Edits to an antibody Fv against ZapA

The target is cell division protein ZapA from a Chitinophagales bacterium.

Target sequence: MSDTISINITIADRTYPIKVKANEQILIKEAERLINDKLYQFQMQFTGQEKLDYLAMSALMNVVEVMKINEEGTAVNEQVNKKLSEAELLVSEGLRKP

Starting Fv, numbered sequentially along each chain: VH: QVQLVQSGAEVKKPGASVKVSCKASGYTFTYYSISWVRQAPGQGLEWMGVIFPDLGPKYAQKLQGRVTMTTDTSTSTAYMELRSLRSDDTAVYYCARLQQRALDVWGQGTTVTVSS VL: DIQMTQSPSSLSASVGDRVTITCRASEDISNYFSWYQQKPGKAPKLLIYAADDLQTGVPSRFSGSGSGTDFTLTISSLQPEDFATYYCQQSLIGWTFGQGTKLEIK

Predicted complex (target, then binder):
């Protein structure tokens, strides 16, 4: 049984019906807001362009932000793994000590 | 709770400058723009400009050349500086957060009085 | 730039009345339009964004309508706390507020 629902999203003043998982509706609407807000920031800052140009700029900036988050996540995971390894060694040494 | 807290009242002489601060809390500062709006005594609202943390400022044409808007992302604070003050710059200055093409959260206002 | 003209400039009404305030843009602004309420000594408060979308926490007696150049704010049943000044705003180019409409108790 599919738990998908149909919702309307509006991006760059165009409305699209899409099917999404019910548990992702809030996330999709937040993504819609972020895309449109960044598009609007470019529209205010750089007049005289086409809507497609502002959408392209919004897409670029949002993707760059995702790439930065992924790089930071990788670095944090490496630090956590190092600390876990250090804790594991300390516990192992404590258990062996009479 | 989303909140914008502004610096205190200022009294200035004509020709001086004023810098008003606006400290944001309760949201991710860099995801939203800050707009500045002023209101002269007994008058309506006048948009002064907006600062986009990632893209820089856009100023109302009337104020171009006299106003500077900046942010400090490390303290989640926006600033508005108005130079070469005149008596008709006497007003309450508001900062407000931009979301969905509207100003959804406002600071409490900062009274700036310009008098001889 | 885009000028916003509100009507009326002031208005007297009684609790329970239905009130309408209009705003006209000097050129087509689609739905790049908002309504704000301001009480004396207080910062403005957003009521309506995108011409007809009610801001979270705003009572449902407030509604907005219009697109293009002509916009209307309606209060369906006026309450004592609704006596304030109301401002319209365009957000397409260079952001402009209307001159305000003062709503007073009759």
């Amino acid at each position: 049984m599919s738990d998908t629902i149909s919702i309307n999203i509006t991006i760059a003043d165009r409305t699209y019906p899409i099917k999404v998982k019910a548990n992702e509706q809030i996330l999709i609407k937040e993504a819609e807001r972020l895309i449109n807000d960044k598009l609007y920031q470019f529209q205010m800052q750089f007049t005289g362009q086409e809507k497609l140009d502002y959408l392209a700029m919004s897409a670029l900036m949002n993707v760059v932000e995702v790439m930065k988050i992924n790089e930071e996540g990788t670095a944090v995971n490496e630090q956590v793994n190092k600390k876990l390894s250090e804790a594991e060694l300390l516990v192992s040494e404590g258990l062996r000590k009479p | 709770q989303v909140q914008l807290v502004q610096s205190g009242a200022e009294v200035k002489k004509p020709g001086a400058s004023v810098k008003v601060s606006c400290k944001a809390s309760g949201y991710t500062f860099t995801y939203y723009s800050i707009s500045w709006v002023r209101q002269a005594p007994g008058q309506g609202l006048e948009w002064m400009g907006v600062i986009f943390p990632d893209l820089g400022p856009k100023y109302a044409q009337k104020l171009q050349g006299r106003v500077t808007m900046t942010t400090d992302t490390s303290t989640s604070t926006a600033y508005m500086e108005l130079r070469s003050l005149r008596s008709d710059d006497t007003a309450v200055y508001y900062c407000a957060r931009l979301q969905q093409r509207a100003l959804d959260v406002w600071g409490q206002g900062t009274t700036v009085t310009v008098s001889s | 730039d885009i000028q916003m003209t509100q009507s009326p400039s002031s208005l007297s009404a009684s609790v329970g009345d239905r009130v309408t305030i209009t705003c006209r843009a000097s050129e087509d602004i689609s739905n790049y339009f908002s309504w704000y309420q301001q009480k004396p000594g207080k910062a403005p408060k957003l009521l309506i964004y995108a011409a007809d979308d009610l801001q979270t926490g705003v009572p449902s007696r407030f509604s907005g309508s219009g697109s293009g150049t002509d916009f209307t704010l309606t209060i369906s049943s006026l309450q004592p706390e609704d006596f304030a000044t109301y401002y319209c705003q365009q957000s397409l180019i260079g952001w402009t507020f209307g001159q305000g409409t003062k709503l007073e108790i009759k």

Every structure and effect described here is a computed prediction, not a measurement.

1. Does light-chain Leu92→Glu make the binder stickier than the starting design, the first baseline? No, it is predicted to be about equally sticky. Leucine only grazes target Gln43, and glutamate grazes target Tyr40 and Gln43. Nearby, heavy-chain Arg101 trades a salt bridge with target Asp13 for a hydrogen bond to Gln43, so gains and losses may cancel.

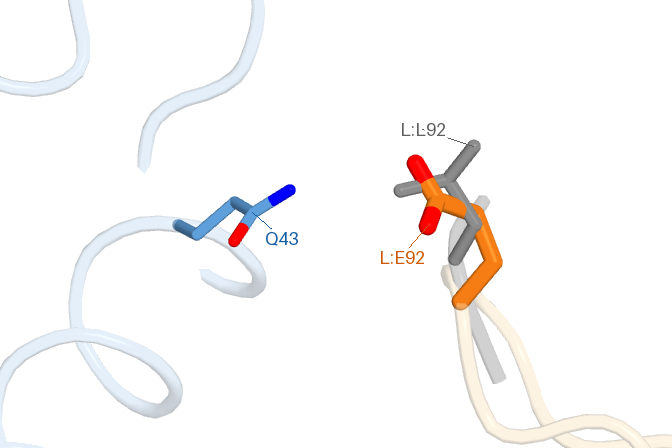
Light-chain Leu92→Glu beside target Gln43, with the old side chain gray, the new one orange and the target blue. Each close-up shows one of several predicted models, with close polar atoms joined by dashes; the text follows the consensus of the predictions, so the two can differ.

2. Had the binder carried heavy-chain Tyr32→Thr + Gln100→Pro, would it hold on more firmly? No, far less firmly, by prediction. Both original residues rest against target Arg33; Tyr32 also hydrogen-bonds to it, and Gln100 makes a backbone hydrogen bond with target Asp37. The candidate has no reliable pose. Losing the ring or constraining the loop with proline could each be responsible.

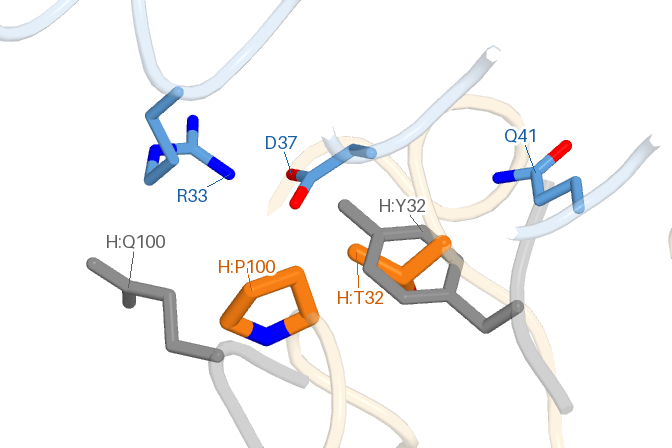
Heavy-chain Tyr32→Thr + Gln100→Pro with target Arg33, Asp37 and Gln41.

3. Does the heavy-chain Ser33→Thr candidate bind more tightly or more loosely than the baseline? Neither; it is expected to bind about as well. Threonine turns a glancing contact with target Gln41 into a hydrogen bond, but heavy-chain Leu55 loses its backbone bond with target Gln45, perhaps offsetting the gain.

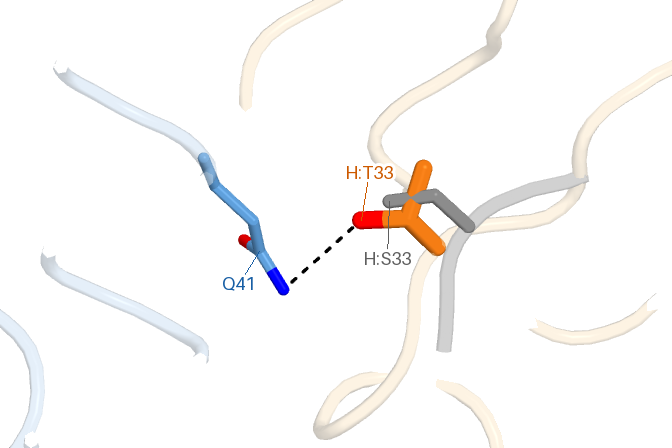
Heavy-chain Ser33→Thr beside target Gln41.

4. Should heavy-chain Asp54→Val + light-chain Ala51→Ser bind worse than the baseline? Yes, it is predicted to bind worse. Asp54 forms a salt bridge with target Lys38 that valine cannot make, while Ala51 has no lasting target contact. The lost charge is a plausible cause, but the edits come together and the new pose is uncertain.

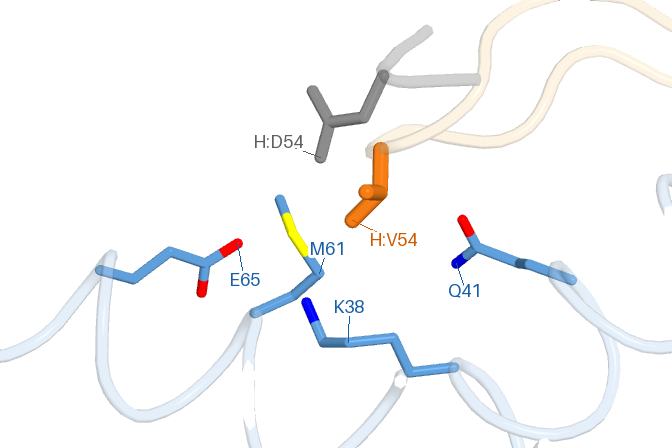
Heavy-chain Asp54→Val with target Lys38, Gln41, Met61 and Glu65.

5. Good or bad for binding: light-chain Tyr32→Lys + Trp95→Ile? Good, by prediction, and this candidate becomes the baseline. Tyr32 hydrogen-bonds to target Asp13 and Lys51 and leans on target Tyr40; lysine instead forms a salt bridge with Asp13, as heavy-chain Arg101 loses its own. Trp95 hydrogen-bonds to Tyr40 and lies against it and target Met44, whereas isoleucine only brushes both. The new charge pair may help, as may a new bond from heavy-chain Tyr32 to target Glu30, but neither edit can be credited alone.

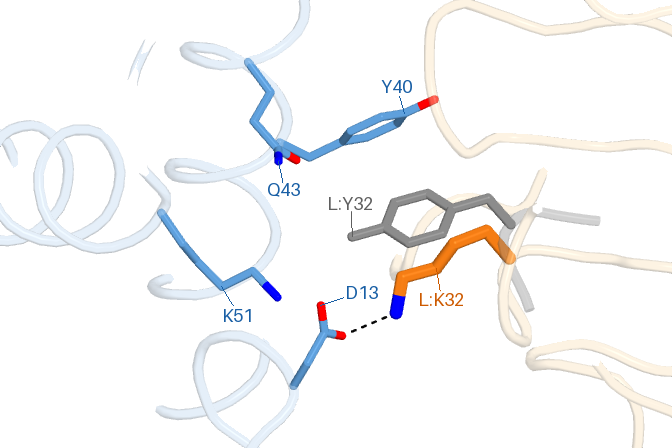
Light-chain Tyr32→Lys with target Asp13, Tyr40, Gln43 and Lys51.

6. Does heavy-chain Tyr32→His make the binder stickier? No, it is modelled as about equally sticky. The hydrogen bond to target Glu30 gives way to a faint contact with target Asp37, suggesting that this bond is dispensable when a smaller ring fills the position.

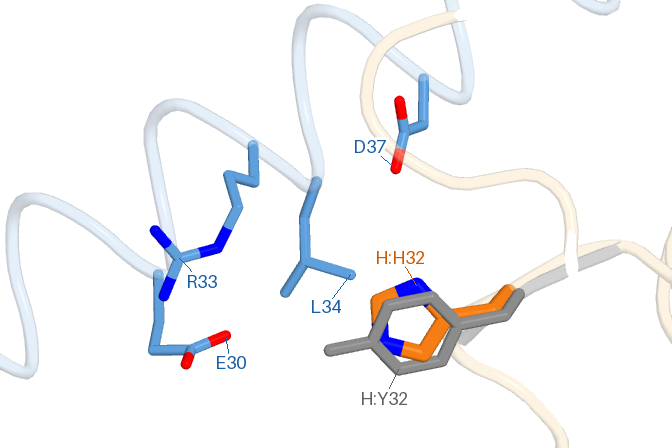
Heavy-chain Tyr32→His with target Glu30, Arg33, Leu34 and Asp37.

7. With heavy-chain Leu55→Lys, would the binder hold on more firmly? No, its predicted hold is less firm. Leucine nestles against target Gln41 and Phe42. Lysine keeps only the Phe42 contact, and heavy-chain Pro57 loses its backbone bond with target Gln45. A branched, nonpolar side chain seems to suit this patch better than a long, charged one.

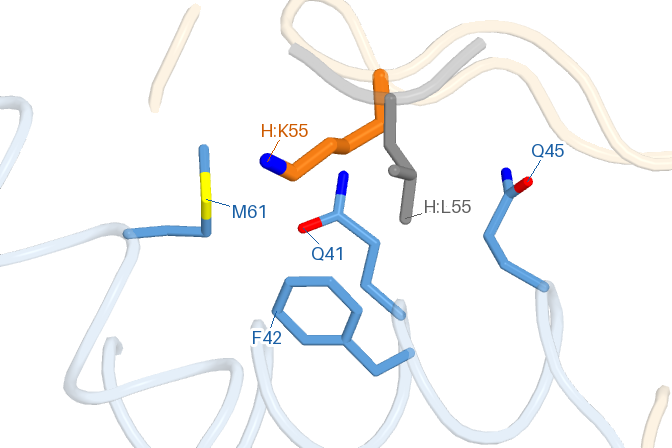
Heavy-chain Leu55→Lys with target Gln41, Phe42, Gln45 and Met61.

8. Does heavy-chain Leu98→Ile + Arg101→Pro bind more tightly or more loosely than the baseline? Far more loosely, the prediction says. Both original residues press against target Tyr40, and Arg101 hydrogen-bonds to target Gln43. No dependable pose emerges. Proline cannot supply that side-chain bond and may distort the loop, though isoleucine's different branching could also matter.

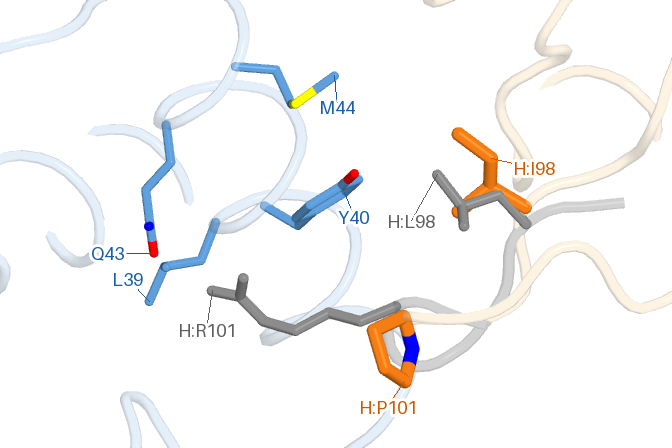
Heavy-chain Leu98→Ile + Arg101→Pro with target Leu39, Tyr40, Gln43 and Met44.

9. Should heavy-chain Asp54→Glu + Leu98→Tyr bind worse than the baseline? Yes, far worse, as computed. Asp54 pairs with target Lys38 while lying near the like-charged target Glu65, and Leu98 meets target Tyr40. Both replacements are larger, so crowding is possible, but the candidate cannot be placed confidently enough to tell.

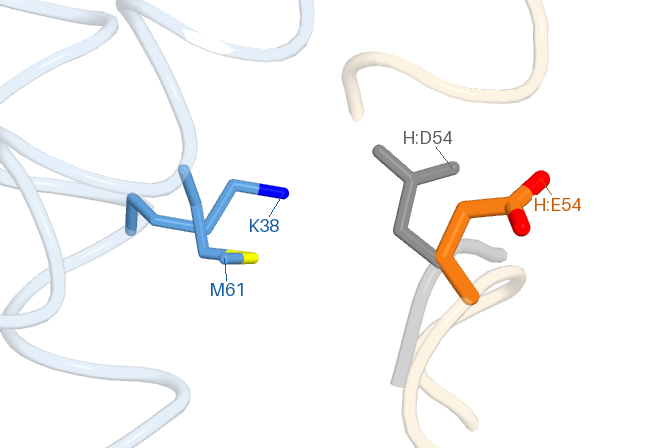
Heavy-chain Asp54→Glu with target Lys38 and Met61.

10. Good or bad for binding: heavy-chain Tyr32→Trp + light-chain Ser91→Arg? Very bad, by prediction. In the baseline, Tyr32 hydrogen-bonds to target Glu30, and Ser91 makes a backbone hydrogen bond with target Tyr40. Either bulkier side chain might fit poorly; without a trustworthy pose, the cause stays open.

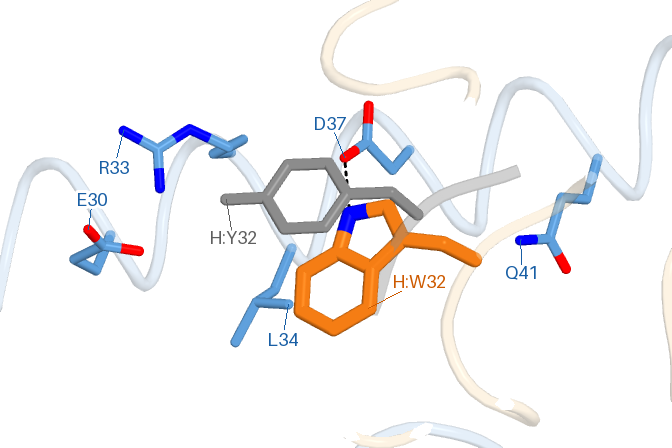
Heavy-chain Tyr32→Trp with target Glu30, Arg33, Leu34, Asp37 and Gln41.

11. Would light-chain Ser91→Leu make binding weaker or stronger? Weaker, the prediction suggests. The backbone bond with target Tyr40 survives, while elsewhere heavy-chain Tyr32 loses its bond to target Glu30 and heavy-chain Trp47 gains contact with target Met44. These changes do not clearly explain the drop; the position may simply favor a small residue.

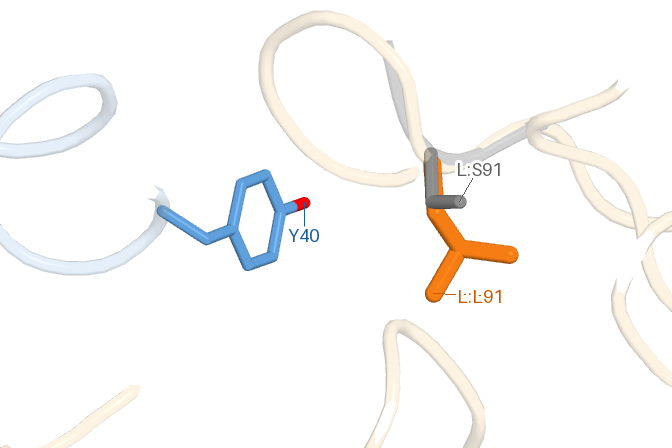
Light-chain Ser91→Leu beside target Tyr40.

12. Does heavy-chain Arg101→Met + light-chain Ser91→Val make the binder stickier? No, it is predicted to be less sticky. Methionine stays against target Tyr40 but lacks arginine's hydrogen bond to target Gln43. Valine keeps the backbone bond with Tyr40 and adds packing there, so extra nonpolar contact appears insufficient to make up for what is lost.

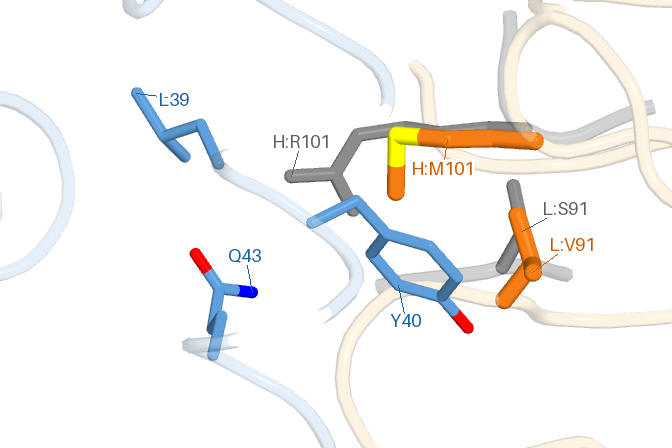
Heavy-chain Arg101→Met + light-chain Ser91→Val with target Leu39, Tyr40 and Gln43.

13. Had the binder carried light-chain Leu92→Glu + Ile93→Asn, would it hold on more firmly? Yes, more firmly as modelled, and both edits join the baseline. Leu92 only skims target Tyr40, whereas Glu92 makes a backbone hydrogen bond with target Gln43. Position 93 has no stable target contact either way, but light-chain Ile95 now settles against target Met44. Glu92 alone makes little difference in the starting design, so the gain may depend on Asn93 or on the earlier light-chain edits.

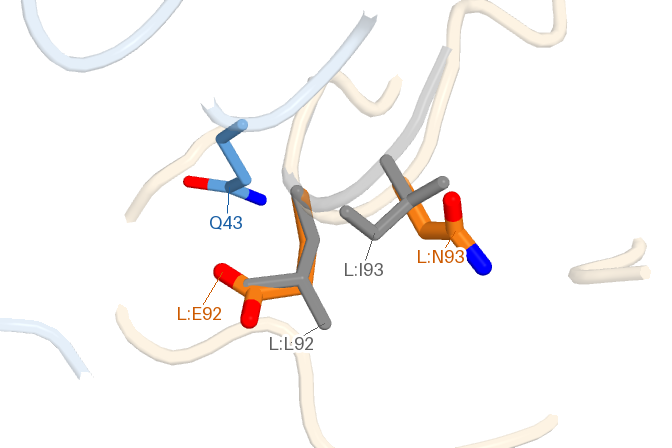
Light-chain Leu92→Glu + Ile93→Asn beside target Gln43.

14. Does heavy-chain Asp54→Gly + light-chain Ser91→Thr bind more tightly or more loosely than the baseline? More loosely, by prediction. Glycine gives up aspartate's salt bridge with target Lys38 and its contact with target Met61, while threonine keeps the backbone bond with target Tyr40. Other hydrogen bonds to target Glu30, Arg33 and Tyr40 disappear, suggesting a wider shift that either edit could cause.

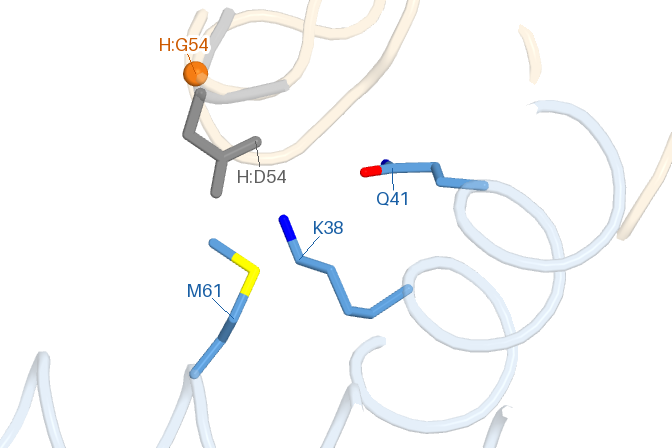
Heavy-chain Asp54→Gly with target Lys38, Gln41 and Met61.

15. Should heavy-chain Tyr31→Asn bind worse than the baseline? No, predicted binding is about the same. Tyrosine lies against target Leu34, whereas asparagine just reaches target Arg33, and heavy-chain Tyr32 loses its bond to target Glu30. Neither lost contact appears essential.

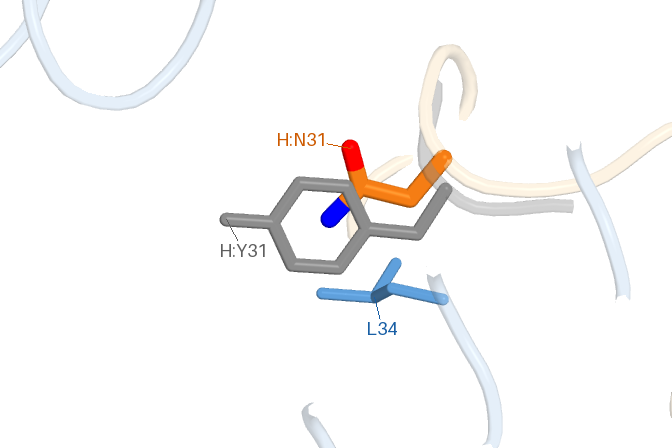
Heavy-chain Tyr31→Asn beside target Leu34.

16. Good or bad for binding: heavy-chain Arg101→Gln? Bad, as computed. Glutamine preserves the packing against target Tyr40 but not the hydrogen bond to target Gln43, and heavy-chain Gln99 loses its bond to target Arg33. Arginine's length and hydrogen-bonding tip probably let it engage Tyr40 and Gln43 together.

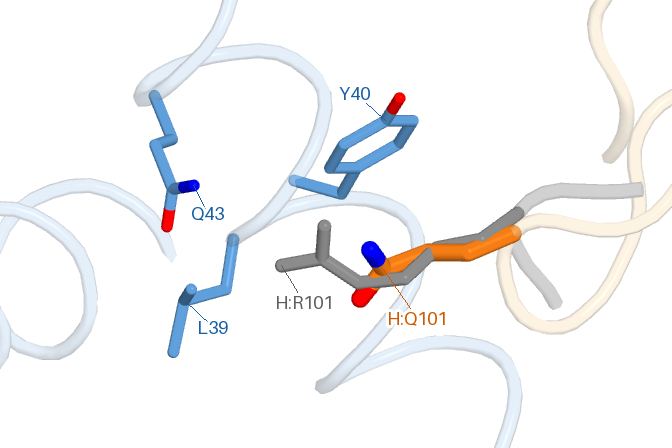
Heavy-chain Arg101→Gln with target Leu39, Tyr40 and Gln43.

17. Would heavy-chain Arg101→Thr + light-chain Ser91→Thr make binding weaker or stronger? Far weaker, the prediction suggests. Thr101 still meets target Tyr40 but loses the bond to target Gln43, and position 91 loses its backbone bond with Tyr40. Heavy-chain Tyr31 and Tyr32 also lose contacts with target Glu30, Arg33 and Leu34, so the pair seems to unsettle distant parts of the interface.

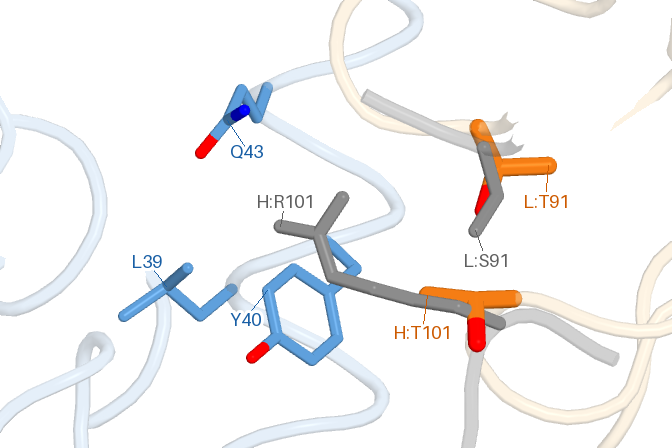
Heavy-chain Arg101→Thr + light-chain Ser91→Thr with target Leu39, Tyr40 and Gln43.

18. Does heavy-chain Pro57→Ile make the binder stickier? Yes, it is predicted to be stickier, and the edit is kept. Both residues make a backbone hydrogen bond with target Gln45. Nearby, heavy-chain Phe52 shifts from target Met44 and Gln45 to Asp37 and Lys38, while heavy-chain Tyr31 replaces Tyr32 in bonding to target Arg33. Removing proline's constraint may let the loop sit more favorably.

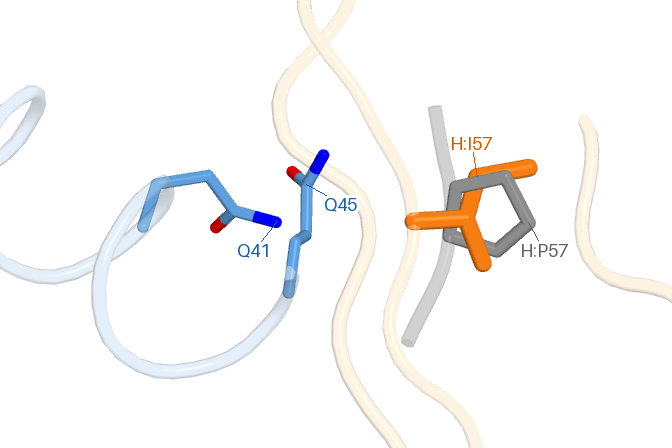
Heavy-chain Pro57→Ile with target Gln41 and Gln45, the old binder laid onto the new pose.

The best design combines heavy-chain Pro57→Ile with light-chain Tyr32→Lys + Leu92→Glu + Ile93→Asn + Trp95→Ile. It is predicted to bind far better than the starting design, and its modelled interface is moderately confident.

Final sequence: VH: QVQLVQSGAEVKKPGASVKVSCKASGYTFTYYSISWVRQAPGQGLEWMGVIFPDLGIKYAQKLQGRVTMTTDTSTSTAYMELRSLRSDDTAVYYCARLQQRALDVWGQGTTVTVSS VL: DIQMTQSPSSLSASVGDRVTITCRASEDISNKFSWYQQKPGKAPKLLIYAADDLQTGVPSRFSGSGSGTDFTLTISSLQPEDFATYYCQQSENGITFGQGTKLEIK

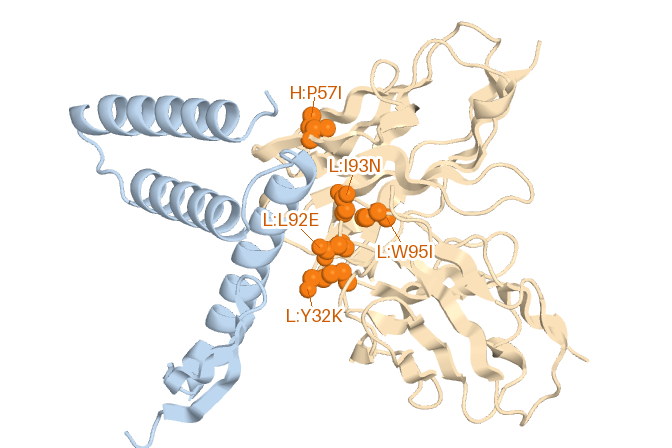
The whole final complex, with the target pale blue, the binder pale orange and the side chains that differ from the start as orange spheres.

The predictions favor a binder that covers the target's helical surface from Glu30 to Gln45. Around target Tyr40, they favor heavy-chain Leu98 for nonpolar packing, heavy-chain Arg101 for packing and a bond to target Gln43, and a small serine at light-chain 91. Beside target Gln41 and Phe42, they favor nonpolar leucine at heavy-chain 55, with aromatic Phe52 nearby and isoleucine over proline at 57. Light-chain Lys32 offers a positive charge to target Asp13, although its benefit is seen only together with Ile95, just as that of light-chain Glu92 is seen only with Asn93.

Heavy-chain positions 31, 32 and 33 tolerate asparagine, histidine and threonine respectively. The predictions argue against lysine at heavy-chain 55, replacing heavy-chain Arg101 and enlarging light-chain Ser91. With less certainty, because the edits come in pairs, they also disfavor proline at heavy-chain 100, threonine or tryptophan at heavy-chain 32, and replacing heavy-chain Leu98 or Asp54, even though the final model no longer shows the Asp54 salt bridge.